# Minibinder edits against ribosomal protein S6

The target is 30S ribosomal protein S6 from Deinococcus.

Target sequence: MNQYDLNLILNPNLSAEQLQTEREYIETAVKNAGAEITNLDDVGNRRLAYAVGKDREGYYLMYTIRAGGNPERDIATSLRLRDNVRRILVVRDRPEQRTKKA

Starting binder sequence: GEIIKVELDEDTVFVKNIPGTDRRSYLFNVSEDDWKEFKKEPEGILELTINGKRYRGFYQVDPDSDDHLVYATLYEELN

Predicted complex (target, then binder):
């Protein structure tokens, strides 16, 4: 059983209704990949260090998910179908002691 | 291998507290030139400079994407 961070940047100009639609799609994509959402940090709009097309901001959603398998590719593949999901990063959570400097 | 070095403005970095610890993770995007380096090794060590403060951390990226997103957990402040 592994824990993952699912980090998403969405279109910054979504209405509340559009945002809810994307969140429901994300939840379904996670479930279909055999995973479970255990936490959501709905960050909201933040500046980007480098522009994405014409956008200098993005809407951040950061999920913690749990899975017995390796859901990364399935989640990313499903979410790339959504035009409003601009950026996707799924990383496996690691104990901090194993990630100390080389 | 060289340690990848990135400099960012404070307001372009999202900070996430890691539950059950006093450690923090950072999410940010990078330039296309820096991205080429991250894709070569999808996990590794970076130096991140924020507001003149230098940090060392462990990063992860998705090498199969063009999202230019980096997730980093910082474990040492350098000077």
């Amino acid at each position: 059983m592994n824990q993952y961070d699912l980090n998403l940047i969405l279109n910054p100009n979504l209405s509340a209704e559009q945002l809810q639609t994307e969140r429901e799609y994300i939840e379904t994509a996670v479930k279909n990949a055999g995973a479970e959402i255990t936490n959501l940090d709905d960050v909201g709009n933040r500046r980007l260090a480098y522009a994405v097309g014409k956008d200098r901001e993005g809407y951040y959603l950061m999920y913690t998910i749990r899975a017995g398998g390796n859901p990364e590719r399935d989640i990313a593949t499903s979410l790339r179908l959504r035009d409003n999901v601009r950026r996707i990063l799924v990383v496996r959570d690691r104990p901090e002691q194993r990630t100390k400097k080389a | 291998g060289e340690i990848i070095k990135v400099e960012l403005d404070e307001d372009t970095v999202f900070v996430k507290n890691i539950p059950g610890t006093d450690r923090r993770s950072y999410l940010f995007n990078v330039s296309e030139d820096d991205w080429k380096e991250f894709k070569k090794e999808p996990e590794g060590i970076l130096e991140l400079t924020i507001n003149g403060k230098r940090y060392r951390g462990f990063y992860q990226v998705d090498p199969d994407s063009d999202d230019h997103l980096v997730y980093a957990t910082l474990y040492e402040e350098l000077n």

All structures and binding changes here are computed predictions, not laboratory measurements.

## The edge at target Arg94 and the binder's loops

The first design makes the edit Phe58Arg in binder strand 5, where the phenylalanine rests against target Arg94. Given this edit, the binder is predicted to bind worse. No reliable pose emerges, but a positive charge beside Arg94 is plausibly repelled. The starting binder remains the parent sequence.

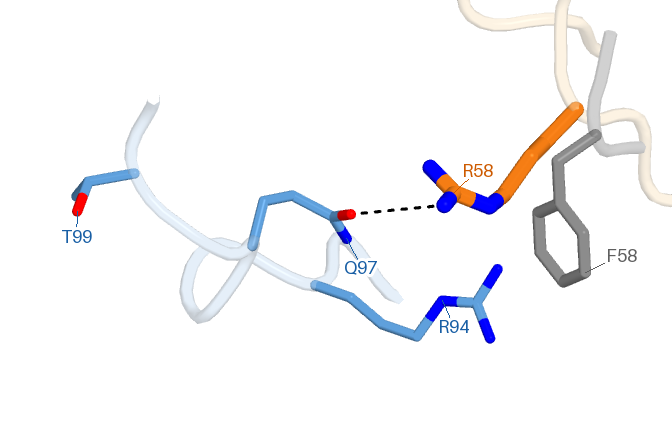
Phe58Arg, with the old side chain in gray, the new one in orange, and target Arg94, Gln97 and Thr99 in blue. These views use one predicted model apiece and draw its polar contacts as dashes; the discussion ignores those that don't recur across predictions.

The next design pairs Asn29Trp with Asp67Val. Asn29, in strand 3, hydrogen-bonds to the backbone of target Ala49 and Tyr50. The loop residue Asp67 forms a salt bridge with target Arg80 and hydrogen-bonds to Arg87 and Ile88. The pair is expected to make the binder far looser than the parent sequence and is dropped. The pose is uncertain, so tryptophan's bulk and the lost polar contacts are only possible causes.

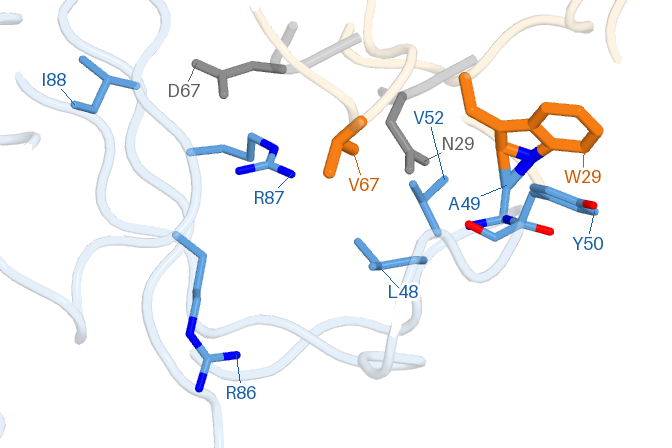
Asn29Trp and Asp67Val, with target Leu48 to Tyr50 and Arg86 to Ile88.

Glu43Asp shortens a strand 4 side chain that pairs with target Arg94, while Val70His replaces a strand 6 residue that grazes target Leu89. The predicted takeaway is that binding deteriorates sharply, and neither edit is kept. Aspartate may fall short of the arginine, but without a trustworthy pose neither edit can be singled out.

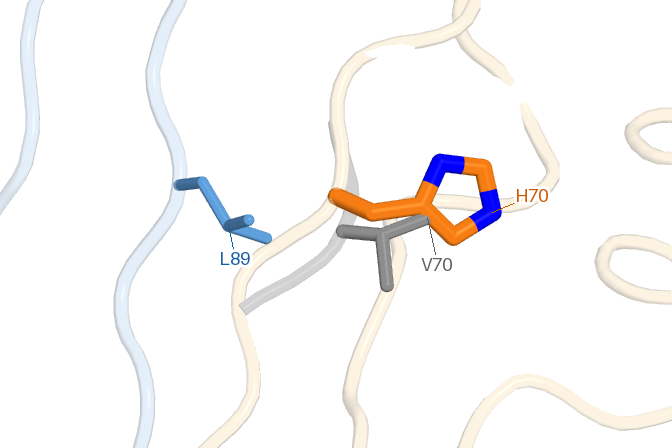
Val70His, with target Leu89.

Asp34Glu alters a helix residue with no lasting target contact, and Val61Ile a loop residue that just brushes target Leu89. It would seem that these edits leave predicted affinity higher, and the design becomes the parent sequence. Ile61 still only brushes Leu89, and Glu34 skims target Tyr50, which explains little. The gain may be indirect: binder Lys16 and Ser65 acquire hydrogen bonds to target Thr64 and Arg80, respectively.

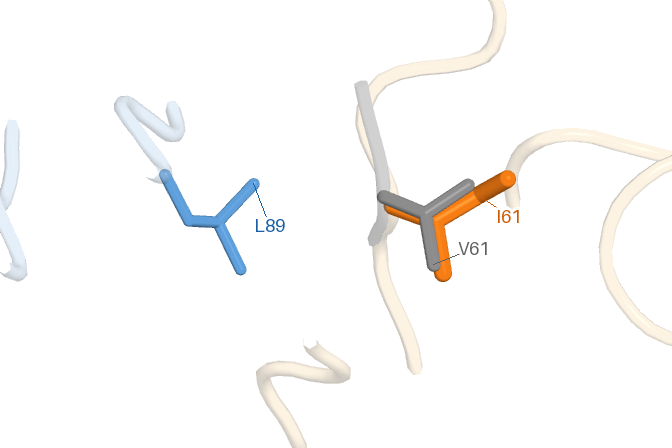
Val61Ile, with target Leu89.

Asp66Gln removes a charge from a loop residue in slight contact with target Arg87. The binder bearing it underperforms the parent sequence in the prediction and is set aside. Gln66 makes no consistent contact. Aspartate may offer a general attraction to this arginine-rich patch.

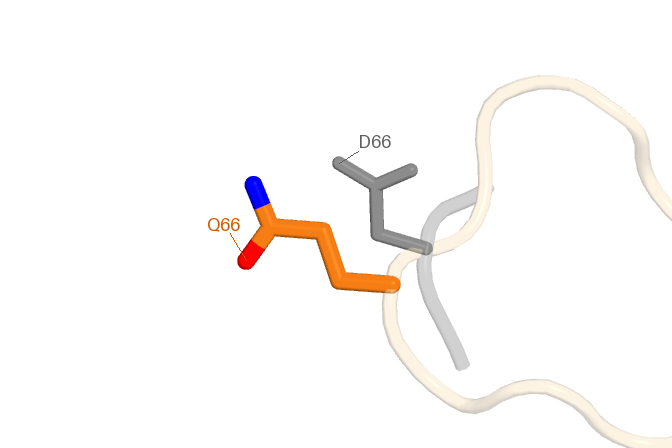
Asp66Gln, with no target residue close enough to be drawn.

## Strand 6 and the loop at target Tyr50

Tyr71Arg changes a strand 6 residue that hydrogen-bonds to target Asp5 and lies against Val91. With this edit, the binder is predicted to bind far better, and it becomes the parent sequence. Arg71 forms salt bridges with target Asp5 and Asp93 while still touching Val91. Arginine seems well matched here, with a hydrocarbon stem for the valine and a positive tip for the acids.

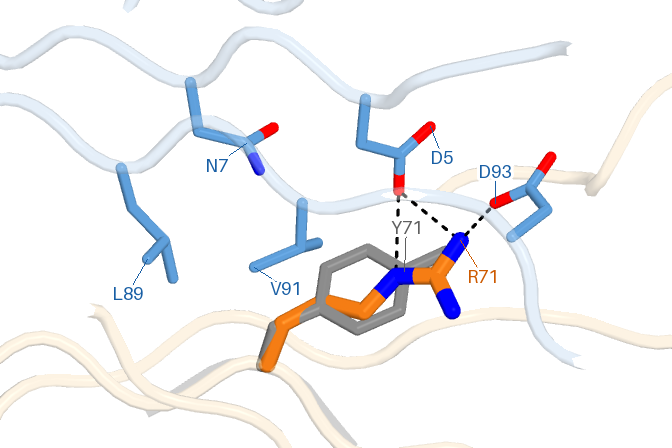
Tyr71Arg, with target Asp5, Asn7, Leu89, Val91 and Asp93.

Val30Lys and Ser31Phe change the loop facing target Tyr50, which Val30 grazes and Ser31 sits against. Together they are expected to make a much looser binder than the parent sequence, and they are discarded. The new residues touch Tyr50 much as the old ones did, but the binder shifts on the target. The loop may lack room for larger side chains.

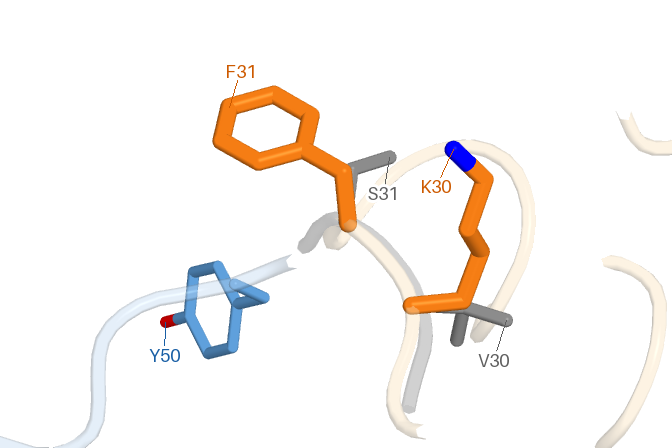
Val30Lys and Ser31Phe, with target Tyr50.

Thr73Arg adds another arginine to strand 6, where the threonine has no regular target contact. The computed takeaway is a steep decline in binding, so Thr73 stays. The new arginine pairs with target Asp5 and Asp93, but binder Arg71 loses its bridge to Asp93. The arginines probably compete for the same acids, so a new salt bridge need not be a net gain.

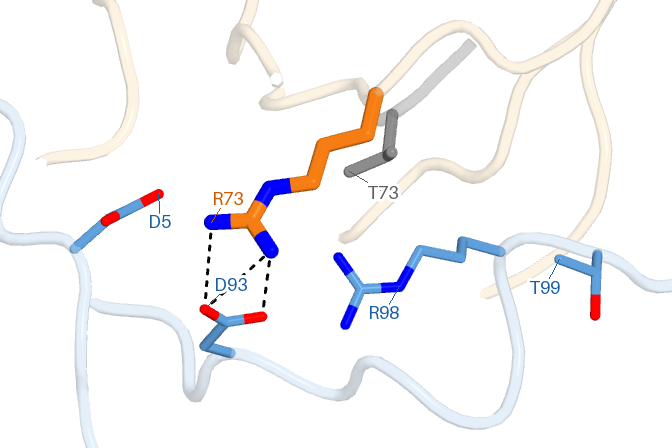
Thr73Arg, with target Asp5, Asp93, Arg98 and Thr99.

Asp67Ser and Arg71Ala come together. Asp67 now pairs with target Arg80 and Arg87, and Arg71 with target Asp5 and Asp93. These edits would seem to leave predicted affinity lower and are not retained. Ser67 hydrogen-bonds to Arg87 through its backbone, and Ala71 still touches target Val91, but the salt bridges at both positions disappear. Their loss is the likely cost, though each edit's share is unknown.

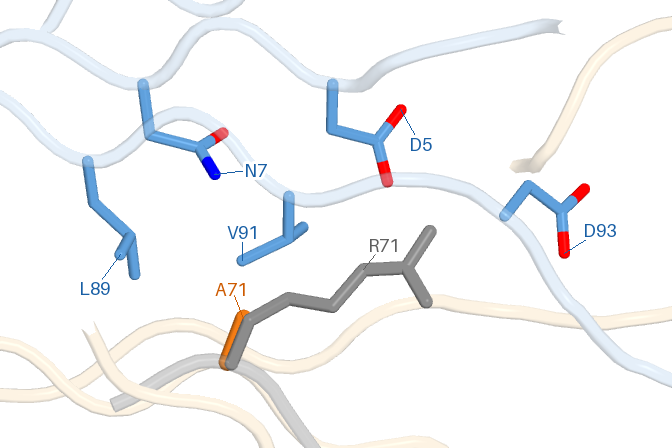
Arg71Ala, with target Asp5, Asn7, Leu89, Val91 and Asp93.

## The target's last strand and tail

Gln60Leu replaces a strand 5 residue that lies on target Val91 and hydrogen-bonds to the backbone of Arg92. In the model, this binder falls far behind the parent sequence, so Gln60 stays. Leucine still covers Val91, but its side chain cannot hydrogen-bond, and the bridge from binder Glu43 to target Arg94 also goes. The glutamine amide probably holds this edge in place.

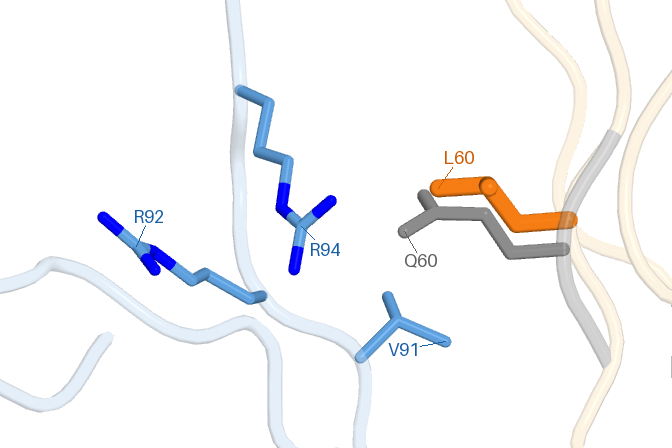
Gln60Leu, with target Val91, Arg92 and Arg94.

Phe58Leu trims the side chain that now leans on target Arg94 and Arg98. Given this edit, the binder is expected to bind about the same, and the parent sequence is unchanged. Leu58 settles against target Gln97 instead. Alongside Phe58Arg, this suggests that a nonpolar side chain suits the position and need not be aromatic.

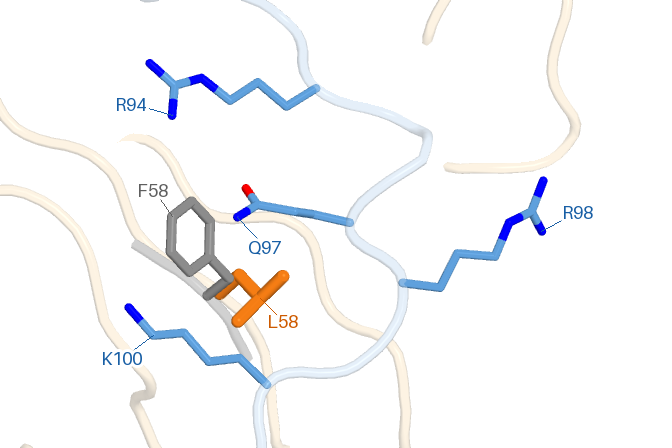
Phe58Leu, with target Arg94, Gln97, Arg98 and Lys100.

Tyr75Lys changes a strand 6 residue in light contact with target Arg98, Thr99 and Lys101. It is predicted to make the binder neither tighter nor looser and is not adopted. Lys75 hydrogen-bonds to the backbone of target Gln97, but a bond to a probably flexible tail may be worth little.

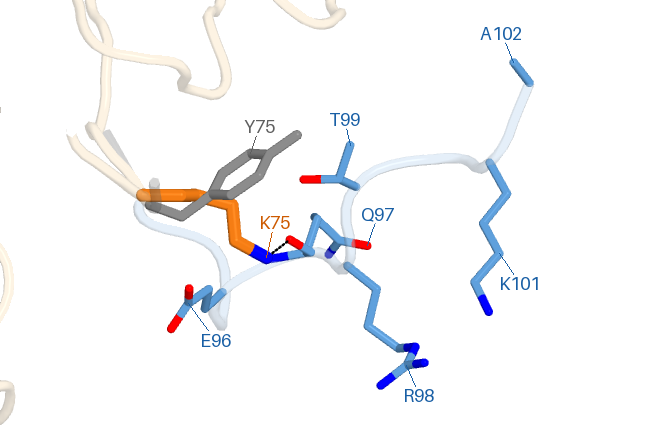
Tyr75Lys, with the target's tail from Glu96 to Ala102.

## The outer loops and the central sheet

Pro19His replaces a loop proline resting on target Thr64, while Leu74Ile changes a strand 6 residue with no stable target contact. The takeaway from the prediction is that binding deteriorates greatly, and both edits are dropped. Neither new residue holds a contact, binder Lys16 loses touch with target Met62 and Tyr63, and binder Arg71 loses target Asp93. Proline's rigidity may position the neighboring strand, though Leu74Ile could also be responsible.

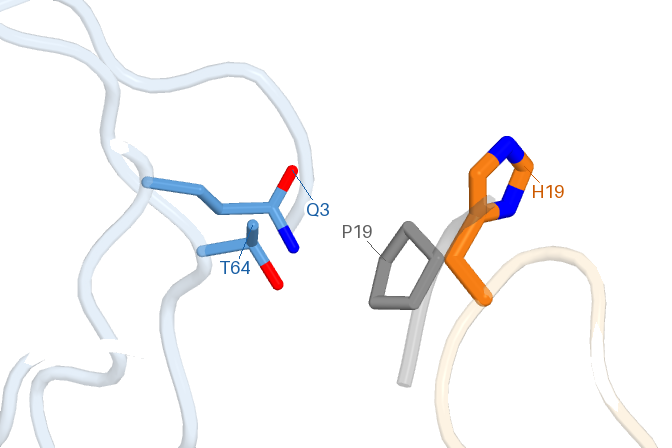
Pro19His, with target Gln3 and Thr64.

Val30Trp and Ser31Met return to the loop where Val30 skims target Tyr50 and Ser31 rests on it. They would seem to leave predicted affinity much lower, and the parent sequence stands. Both new side chains lie against Tyr50, so the contacts do not explain the drop. As with the lysine and phenylalanine pair, extra bulk may strain the loop.

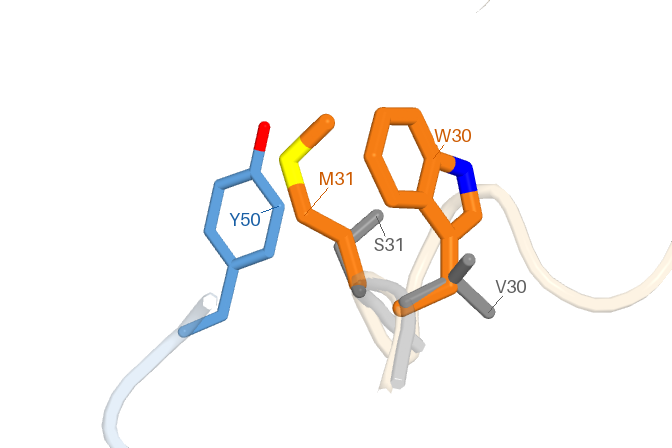
Val30Trp and Ser31Met, with target Tyr50.

Asp9Ile removes a loop acid that forms a salt bridge with target Arg47. The binder bearing it is predicted to perform like the parent sequence and is not carried forward. Ile9 has no persistent contact, while binder Asp64 gains a bridge to target Arg73. The original bridge may be dispensable, or the new one may compensate.

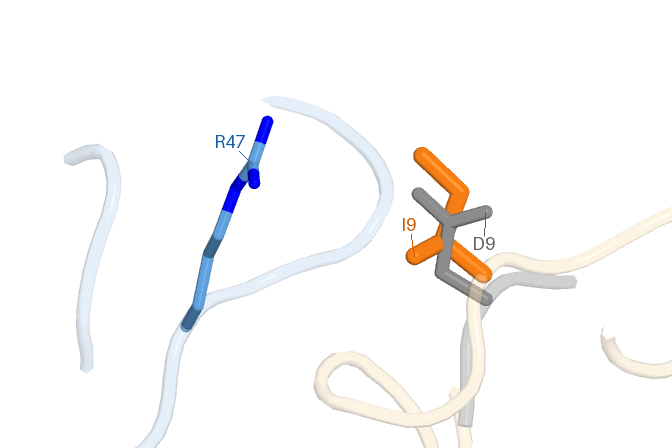
Asp9Ile, with target Arg47.

Asp9Trp and Asp67Tyr put aromatic rings in place of the acids that pair with target Arg47 and with target Arg80 and Arg87, respectively. With these edits, the binder is predicted to bind far worse, so both are rejected. Trp9 finds no steady partner, and Tyr67 lies on target Arg87 and Ile88 without the former polar bonds. Binder Lys16 also loses its hydrogen bonds to target Tyr63 and Thr64. Since Asp9Ile is tolerated, the bulk of either ring or the changes at position 67 are likelier causes than the lost Arg47 bridge.

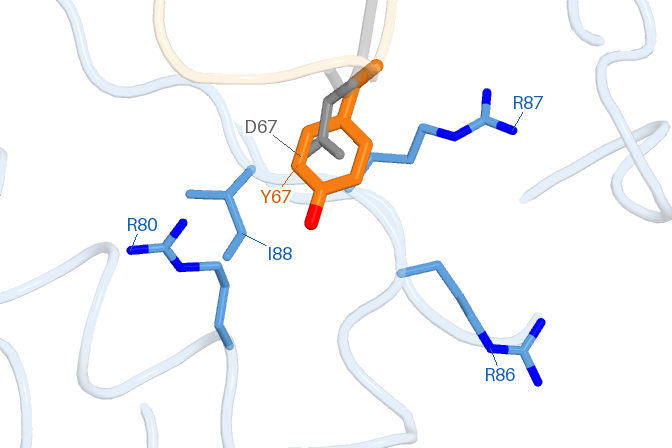
Asp67Tyr, with target Arg80, Arg86, Arg87 and Ile88.

Phe14Ile and Asn29Leu alter strands 2 and 3. Phe14 lies against target Arg46 and Tyr60, and Asn29 hydrogen-bonds to the backbone of target Ala49 and Tyr50. The pair is expected to make a far tighter binder, which becomes the parent sequence. Ile14 keeps the old partners and adds target Val43 and Met62, while Leu29 trades hydrogen bonds for contact with target Ile9 and Leu48. Medium-sized aliphatic side chains seem to fit this hydrophobic surface, although neither edit is tested alone.

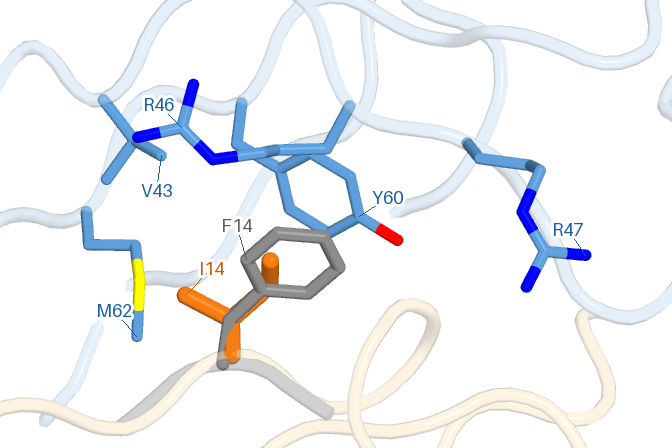
Phe14Ile, with target Val43, Arg46, Arg47, Tyr60 and Met62.

Asp9Glu lengthens the acid paired with target Arg47, and Asp67Thr replaces the one bonded to target Arg80, Arg87 and Ile88. The modelled takeaway is that binding holds steady, and the parent sequence is retained. Glu9 preserves its salt bridge, while Thr67 keeps only a backbone hydrogen bond to Arg87. The charge at position 67 therefore seems not to be essential in this setting.

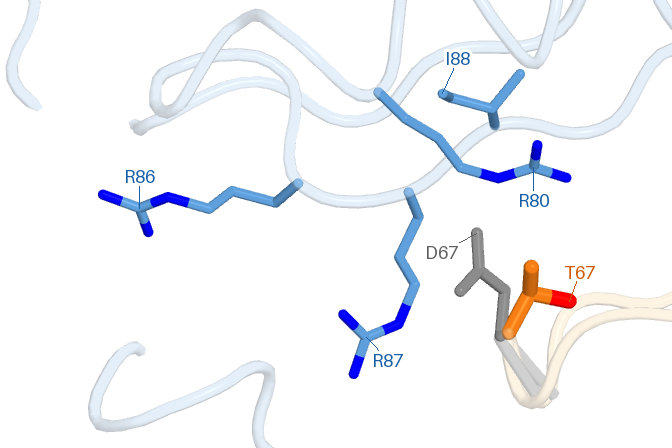
Asp67Thr, with target Arg80, Arg86, Arg87 and Ile88.

## What the target wants from a binder

The best design carries Phe14Ile, Asn29Leu, Asp34Glu, Val61Ile and Tyr71Arg. It has a confidently modelled interface and is predicted to bind far better than the starting binder.

Final binder sequence: GEIIKVELDEDTVIVKNIPGTDRRSYLFLVSEDEWKEFKKEPEGILELTINGKRYRGFYQIDPDSDDHLVRATLYEELN

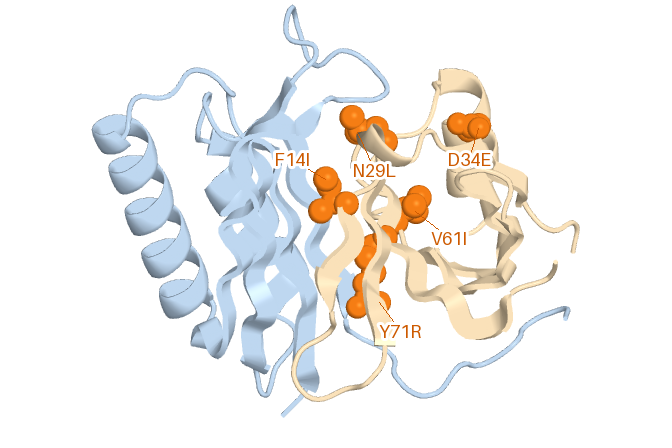
The final complex, with the target in pale blue, the binder in pale orange and the side chains that differ from the start as orange spheres.

The predictions favor aliphatic side chains at binder positions 14 and 29, covering target Val43, Tyr60 and Met62 on one side and Ile9 and Leu48 on the other. They favor arginine at binder position 71 for target Asp5 and Asp93, and glutamine at 60 for the backbone of target Arg92. Binder Leu27 and Leu69 add packing on the target's sheet, though neither is varied.

Around the rim, they favor keeping binder Asp66 near target Arg87 and a nonpolar residue at 58. With less certainty, because the edits come in pairs, they also favor binder Pro19, Glu43 opposite target Arg94, and aspartate or threonine at 67. Binder positions 9 and 75 appear more forgiving.

The predictions argue against a positive charge at binder position 58, a competing arginine at 73, leucine in place of Gln60, and enlarging positions 30 and 31 together beside target Tyr50.